# Shaping a nanobody against a MarR-family regulator

The starting design is a nanobody resting against helices and a loop of a MarR-family DNA-binding transcriptional regulator from Micromonospora.

Target sequence: MGDSGNWLDDREQQVWRTFHRMRNQLTLALGQSLQQDSGISESDFEVLAALAAAPDQTMRARTLRAELQWEKSRLAHQIRRMEQRGLVAREECVEDGRAPLVRLTEAGRTTIRSAAPAHAARVRELFFAGLTPAQVEALHEAAAVVLSRLHRNCPAELP

Starting design: QVQLQESGGGLVQAGGSLRLSCAASGGTYSTNAMGWFRQAPGKEREFVAASERLFEKEYYADSVRGRFTISRDNAKNTVYLEMNSLKPEDTAVYYCAAVGFFGFYPNKPGGYEFWGQGTQVTVSS

Computed backbone of the complex, before any changes:
């Protein structure tokens, strides 16, 4: 009975549903915590963190998009919103006018410096605090296997 | 993917100095923290020093504090370890390590994603 054999089995379905629900609810809870604790969204945090980790706290928009693995329009909208709030600034590349560098402002730097440790504490509280060391290790190993297979099947950068 | 290349190891007499370098390439924006670990024969890999961009903090193992200095050159995406007043117990293979994530202790090996191949430092009596 060919086509019914292509569905996830009962255990796989249970695991997949729980994982999907956990990911969605964890993302929501962490985003709410970032807003409450630091006044920023998760997307704000990702941009700020990537820039803070960069040499001179600056990246070309193309490089930043690749680092975040975001679509171009998503990054463009996010940078505009953050620029309006004074967290980042766009600067023209030398002489060419419209190849922007994205730079962390002093306000953005102050924001990520307080937000990063607060966010880590929330991740520890909401995700890790109820897990055993064995569960943490199993999650790491399982994720590594899946990531390895994704890279083998698509050696170019994933969409 | 970040690749790390150490250089500057060698043989030196006790009391001498060496400067280790580690150049990062192939994804330089994932190097918020860079550091040095070392491993002597028959021993576990141990923390030496680290430099972290977000908070502009430097970390040192107690055994090297005051003798070693870590610094970074952003233009070259390179971290340096200046080692002064070297002792025979500093003899080890020195490994460069890097990571882009926040919220971890830079002095733990498990907190680093990328590793170099190592460079030998030998301090003779």
């Amino acid at each position: 009975m060919g086509d019914s054999g292509n569905w996830l089995d009962d255990r796989e379905q249970q695991v997949w549903r729980t994982f999907h629900r956990m990911r969605n609810q964890l993302t929501l809870a962490l985003g709410q915590s970032l807003q409450q604790d630091s006044g920023i969204s998760e997307s704000d945090f990702e941009v700020l963190a990537a820039l803070a980790a960069a040499p001179d706290q600056t990246m070309r928009a193309r490089t930043l998009r690749a680092e975040l693995q975001w679509e171009k329009s998503r990054l463009a909208h996010q940078i505009r919103r953050m620029e309006q709030r004074g967290l980042v600034a766009r600067e023209e590349c030398v002489e060419d006018g419209r190849a922007p560098l994205v730079r962390l402002t002093e306000a953005g730097r102050t924001t990520i410096r307080s937000a990063a440790p607060a966010h880590a504490a929330r991740v520890r509280e909401l995700f890790f605090a109820g897990l055993t060391p064995a569960q943490v290790e199993a999650l790491h190993e399982a994720a590594a296997v899946v990531l390895s297979r994704l890279h083998r099947n698509c050696p170019a950068e994933l969409p | 993917q970040v690749q790390l290349q150490e250089s500057g190891g060698g043989l030196v007499q006790a009391g001498g100095s060496l400067r280790l370098s580690c150049a990062a390439s192939g994804g330089t924006y994932s190097t918020n923290a860079m550091g040095w670990f070392r491993q002597a024969p028959g021993k576990e890999r141990e923390f030496v020093a680290a430099s972290e961009r977000l908070f502009e903090k430097e970390y040192y193992a107690d055994s090297v504090r005051g003798r070693f200095t870590i610094s970074r050159d952003n233009a070259k995406n390179t971290v340096y370890l200046e080692m002064n007043s070297l002792k025979p117990e500093d003899t080890a293979v020195y490994y460069c390590a890097a990571v882009g994530f926040f919220g971890f202790y830079p002095n733990k090996p498990g907190g680093y994603e990328f590793w170099g191949q190592g460079t030998q430092v030998t301090v003779s009596s």

Numbering is sequential along each chain, without an antibody scheme. The binder's Tyr29, Asn32, Arg53 and Asn74 gather around the target's Ala53–Pro55 stretch. In CDR2, Leu54, Phe55 and Glu56 meet the target helix carrying Arg109, Arg113 and Pro117, while Phe102 in CDR3 touches target Ala49. All structures and outcomes here are computed predictions, untested by experiment.

## Variant 1

How is binding affected by p.Thr31Glu + p.Leu54Tyr? Very negatively, in the prediction. Binder Thr31 only grazes target Ala53, but Leu54 lies against target Arg113 and hydrogen-bonds to it through the backbone. The variant has no reliable pose, so the added charge, the bulkier ring or both could be responsible.

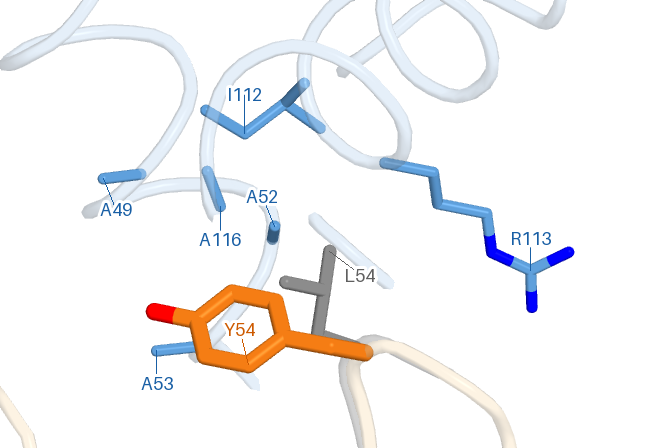
Overlay of p.Leu54Tyr (old side chain gray, new orange) near target Ile112 and Arg113 (blue). Dashes in these pictures mark polar contacts in a single prediction; the text follows the consensus of the predictions, so the two can differ.

## Variant 2

Is p.Thr28Val + p.Arg53Asp + p.Leu54Asn + p.Phe102Thr an improvement or a regression over the template, the best design so far? A large predicted regression. No convincing complex forms. Shortening the binder side chains that cover target Pro55 and Ala49, and making position 54 polar, plausibly removes too much packing.

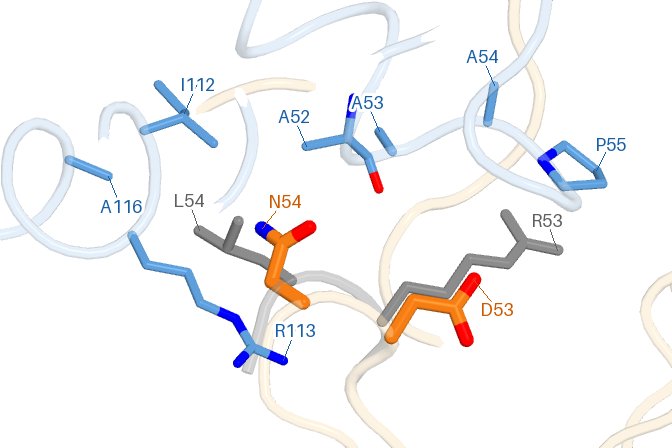
Overlay of p.Arg53Asp + p.Leu54Asn near target Pro55 and Arg113.

## Variant 3

With p.Arg53Ile + p.Gly100Ser, is predicted binding increased, decreased or unchanged? Greatly decreased. Binder Arg53 hydrogen-bonds to the backbone of target Ala53, which Gly100 merely brushes. An isoleucine side chain cannot make that bond, which may explain why this variant finds no settled position.

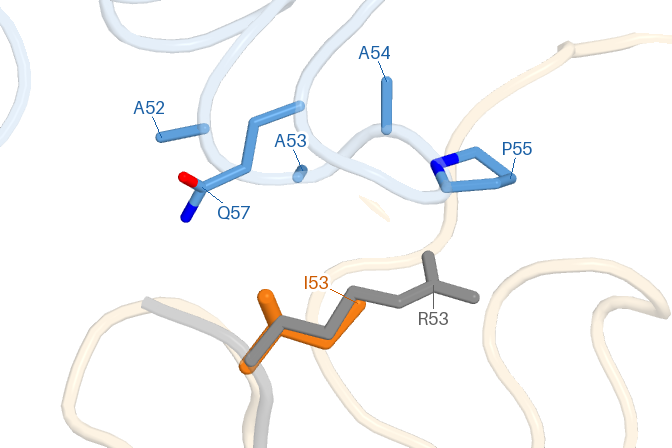
The p.Arg53Ile edit beside target Ala53, Ala54 and Pro55.

## Variant 4

If p.Tyr29Phe + p.Asn32Thr + p.Arg53Phe + p.Phe55Tyr goes into the binder, is the complex more or less stable? Far less stable, as modelled. All the replaced residues touch the target, and their successors cannot be placed reliably. The lost hydrogen-bond donor at binder position 53 is again a suspect.

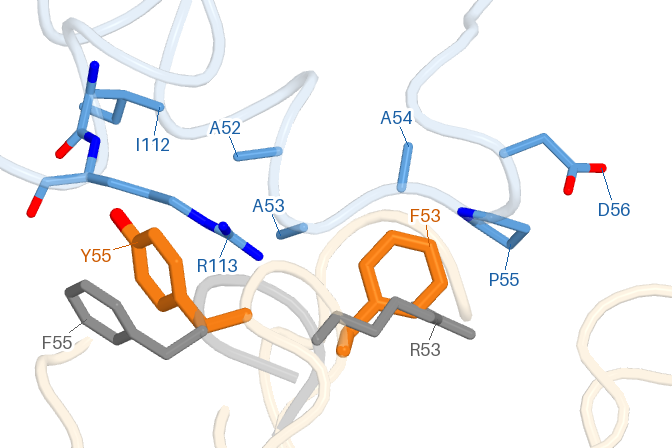
Overlay of p.Arg53Phe + p.Phe55Tyr near target Pro55 and Arg113.

## Variant 5

Good or bad for binding: p.Thr28Arg + p.Phe102Ile? Good, by prediction, and this becomes the template. Where Thr28 has no lasting contact, Arg28 forms a salt bridge with target Glu67, which also gains a hydrogen bond from the binder's Ser30 backbone. Ile102 keeps target Ala49 and adds Ile112 and Ala116, suggesting that a compact branched chain suits this hydrophobic patch. Either edit could drive the gain.

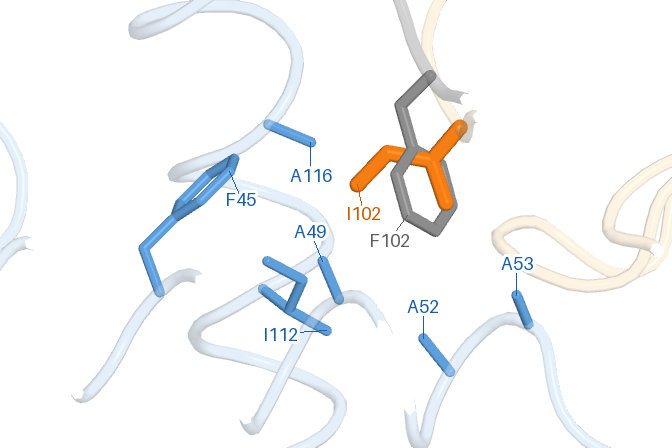
The p.Phe102Ile edit among target Ala49, Ile112 and Ala116.

## Variant 6

Does p.Asn32Tyr + p.Glu56Asp weaken or strengthen binding? Neither; predicted binding is about steady, and the template stays. Binder Asp56 pairs with target Arg109 and Arg113, where the template's glutamate reaches only Arg113. However, Tyr32 loosens contact with target Ala53 and Phe55 leaves target Pro117, so gains and losses may cancel.

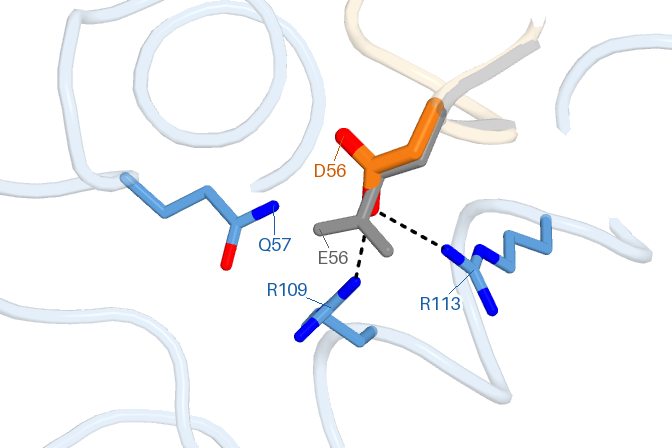
The p.Glu56Asp edit beside target Arg109 and Arg113.

## Variant 7

How does p.Arg53Trp + p.Ile102Leu affect predicted binding? Very negatively. No dependable pose emerges. Leucine preserves the hydrophobic character facing target Ala49, so suspicion falls more on the rigid tryptophan replacing a flexible arginine along target Ala53–Pro55, although neither edit is isolated.

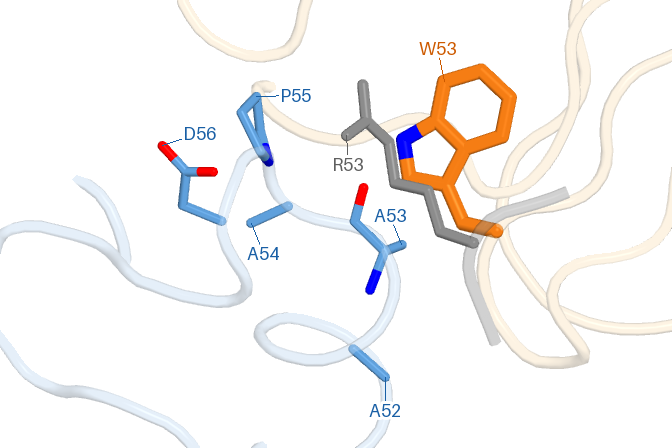
The p.Arg53Trp edit beside target Ala53, Ala54 and Pro55.

## Variant 8

Is p.Tyr29Trp + p.Asn32Asp + p.Leu54Phe + p.Gly100Gln a step forward or back from the template? A long step back for modelled binding. In the template, Tyr29 rests on target Met59 and Thr63, and Leu54 on target Ile112 and Arg113. Larger side chains may crowd these sites, but the variant's placement is too uncertain to tell.

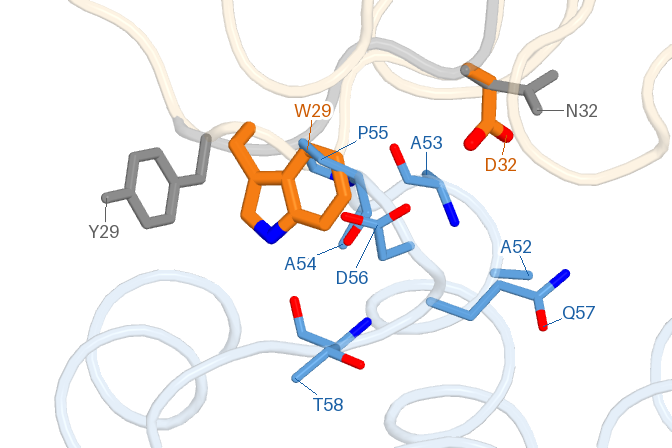
Overlay of p.Tyr29Trp + p.Asn32Asp along target Ala52–Thr58.

## Variant 9

Does p.Arg28Thr + p.Leu54Tyr leave binding increased, decreased or unchanged? Sharply decreased, in the computation. Threonine gives up the charge that pairs with target Glu67. As in variant 1, tyrosine at binder position 54 accompanies an unresolved pose, suggesting that the ring fits poorly beside target Arg113.

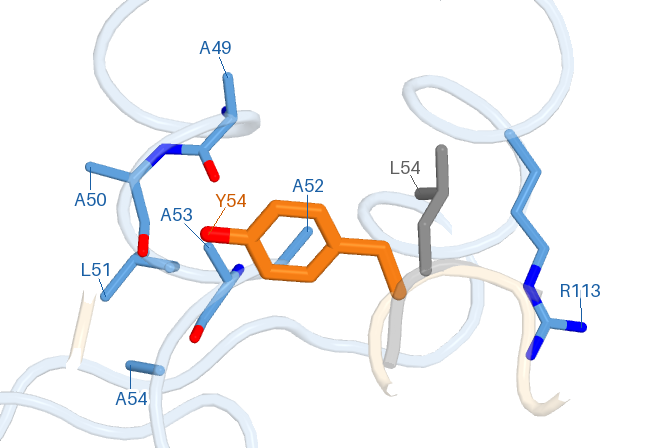
Overlay of p.Leu54Tyr near target Ala49, Ala53 and Arg113.

## Variant 10

Is the complex more or less stable with p.Arg28His + p.Ser30Thr + p.Thr31Ile + p.Asn32Gly? About equally stable, as predicted, so the template stays. The binder shifts: His28 only skims target Glu67, and Tyr29 loses its bond to it. Thr30 keeps a backbone bond there and lies against target Ala53 and Ala54, but no longer bonds to Ala50. The contacts do not explain why these losses cost so little.

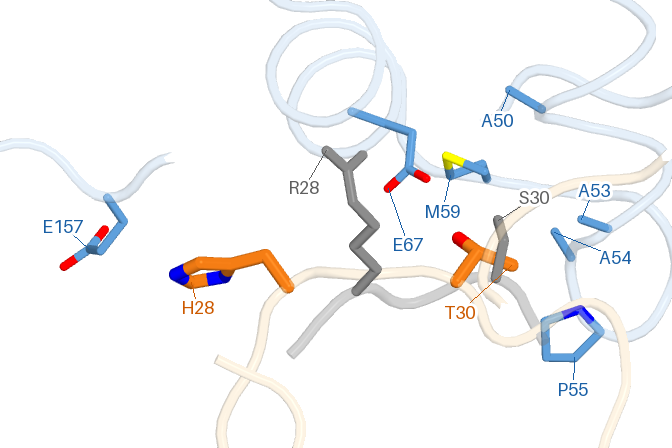
The p.Arg28His + p.Ser30Thr edits near target Ala50, Ala53 and Glu67.

## Variant 11

Is p.Tyr29Arg + p.Phe55Ile good or bad for predicted binding? Very bad. Arg29 abandons tyrosine's packing against target Met59 and Thr63 and hardly reaches Glu67, despite their opposite charges. Ile55 holds target Arg113 but misses Pro117. Binder Ser30 and Thr31 also lose their bonds to the target backbone, so one or both rings may help seat the loops.

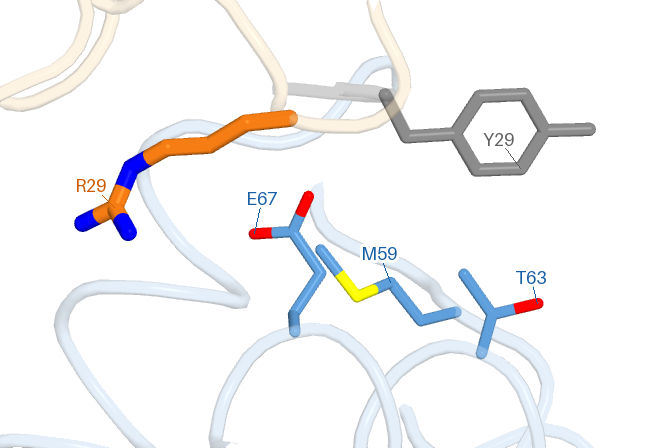
The p.Tyr29Arg edit beside target Met59, Thr63 and Glu67.

## Variant 12

Does p.Arg28Ser + p.Thr31Ile weaken or strengthen binding? It strengthens predicted binding, and both edits enter the template. Ser28 trades the salt bridge to target Glu67 for a hydrogen bond, while Ile31 keeps the backbone bond to target Ala53. In the framework, Asn74 exchanges its earlier contacts for a backbone-to-backbone bond with target Asp56, and Asn77 meets target Pro55. The benefit may come from this reseating.

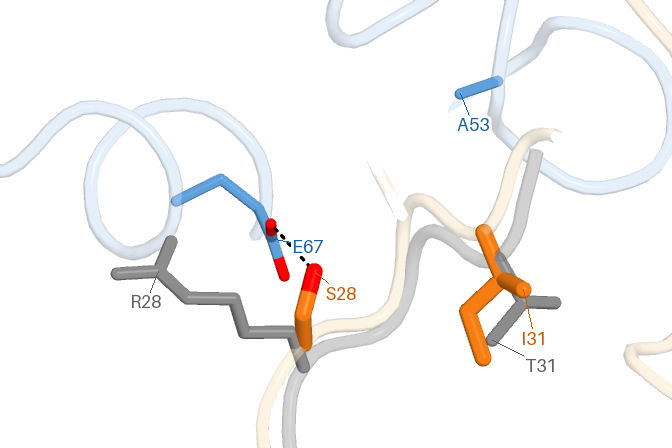
The p.Arg28Ser + p.Thr31Ile edits beside target Ala53 and Glu67.

## Variant 13

How does binding respond to p.Phe55Tyr + p.Phe101Met? Very negatively, as modelled. Binder Phe55 covers target Arg113 and Pro117, whereas Tyr55 holds no lasting contact, and links to target Arg109 and Arg124 disappear too. Binder position 101 has no steady partner either way, making the added hydroxyl the likelier cause.

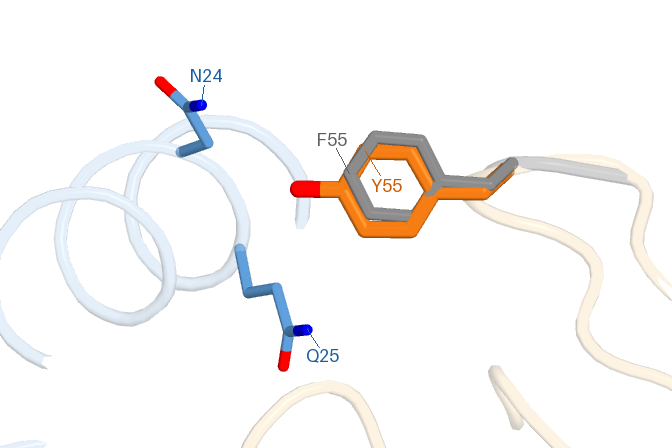
The p.Phe55Tyr edit near target Asn24 and Gln25, with the old binder laid onto the new pose.

## Variant 14

Is p.Arg53Lys + p.Leu54His an improvement or a regression? A severe regression in expected binding. The variant cannot be positioned with confidence. Lysine keeps the charge but lacks arginine's flat, hydrogen-bonding guanidinium group, while histidine brings polarity where leucine meets target Ile112. Either could undermine the fit.

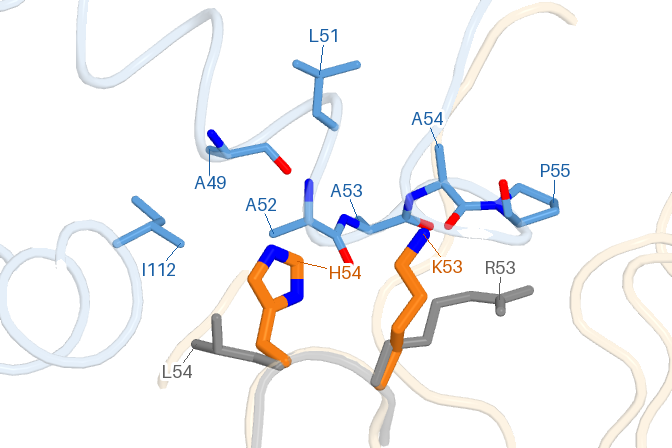
Overlay of p.Arg53Lys + p.Leu54His near target Ala53, Pro55 and Ile112.

## Variant 15

Does predicted binding rise, fall or hold with p.Ile31Thr + p.Ile102Pro? It falls. Binder Ile102 touches target Phe45 and Ala116 in this template, and proline loses both. Thr31 retains its backbone bond, but the framework contacts gained in variant 12 vanish, so both edits may contribute.

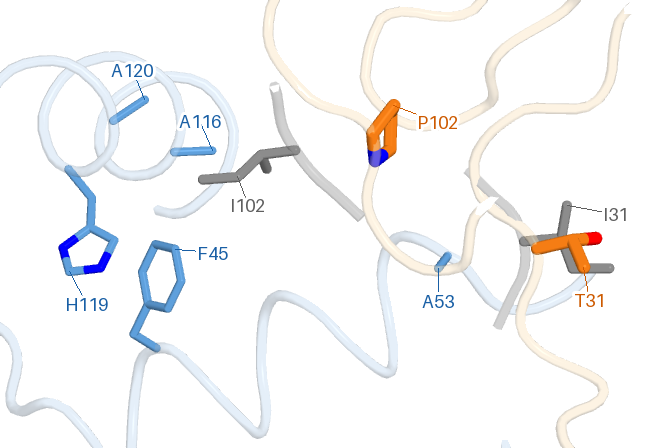
The p.Ile31Thr + p.Ile102Pro edits near target Phe45, Ala53 and Ala116.

## Variant 16

Does p.Phe104Gly + p.Tyr105Pro + p.Pro109Glu + p.Gly110Arg make the complex more or less stable? More stable, by prediction, and all four edits are carried forward. Binder Arg110 makes a new salt bridge to target Glu137, and Tyr29 and Ser30 gain contacts with target Glu67. These may outweigh losing Tyr105's hydrogen bond to target Arg124 and Ile102's contact with target Ala116. Binder positions 104 and 109 remain unengaged.

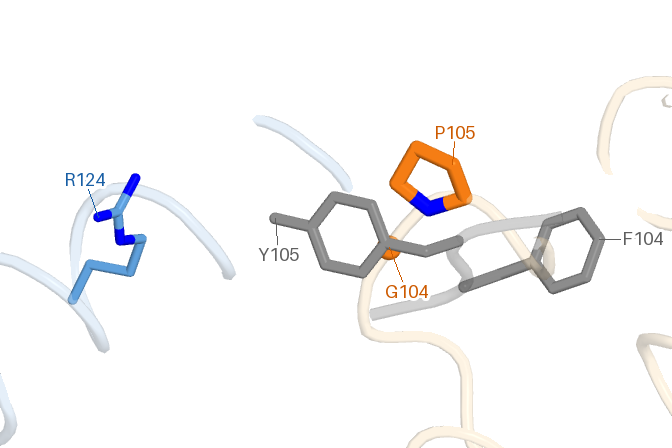
The p.Phe104Gly + p.Tyr105Pro edits near target Arg124.

## Variant 17

Good or bad for binding: p.Gly27Met + p.Ser30Ile + p.Ile31Trp + p.Phe55Tyr? Very bad, as computed. No trustworthy pose remains. Isoleucine lacks the hydroxyl with which binder Ser30 bonds to target Ala50, tryptophan adds bulk near target Ala53, and Tyr55 recurs from other poor variants. Any of these could contribute.

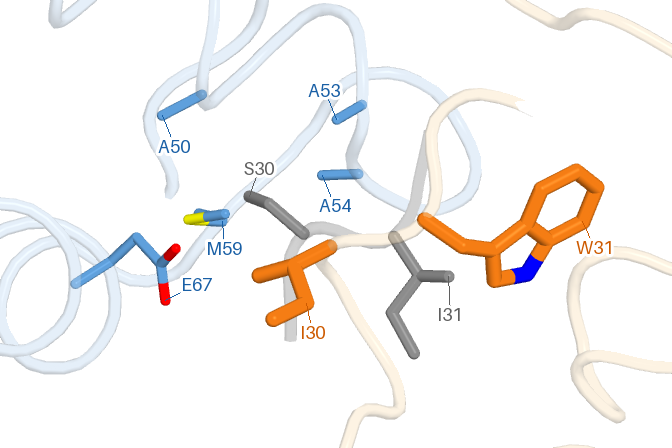
The p.Ser30Ile + p.Ile31Trp edits near target Ala50, Ala53 and Glu67.

## What this target wants

Variant 16 is the best overall, predicted to bind far better than the start. It carries p.Thr28Ser + p.Thr31Ile + p.Phe102Ile + p.Phe104Gly + p.Tyr105Pro + p.Pro109Glu + p.Gly110Arg.

Final design: QVQLQESGGGLVQAGGSLRLSCAASGGSYSINAMGWFRQAPGKEREFVAASERLFEKEYYADSVRGRFTISRDNAKNTVYLEMNSLKPEDTAVYYCAAVGFIGGPPNKERGYEFWGQGTQVTVSS

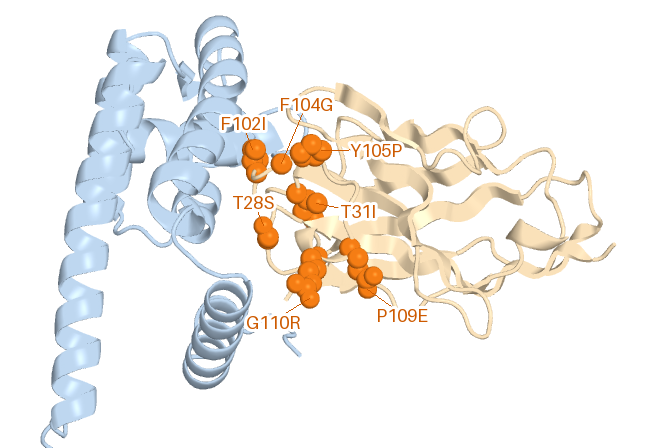
The final complex, with the target pale blue, the binder pale orange and side chains changed from the start as orange spheres.

In CDR1, the predictions favor small hydroxyl-bearing residues at 28 and 30, bonding to target Glu67 and Ala50. Between them, the Tyr29 ring spreads over target Pro55, Met59 and Thr63, while Ile31 holds target Ala53 through its backbone.

In CDR2, they favor the original residues: Arg53 against target Ala53–Pro55, hydrophobic Leu54 and Phe55 along target Ile112, Arg113 and Pro117, and an acid at 56 facing target Arg109 and Arg113. In CDR3, they favor a branched hydrophobic side chain at 102 beside target Ala49, and a positive charge at 110 near target Glu137.

Because edits always come in groups, these individual preferences are inferences. The predictions discourage replacing the binder's Tyr29, Arg53, Leu54 or Phe55: every variant that does so fares far worse, even when the substitute looks conservative.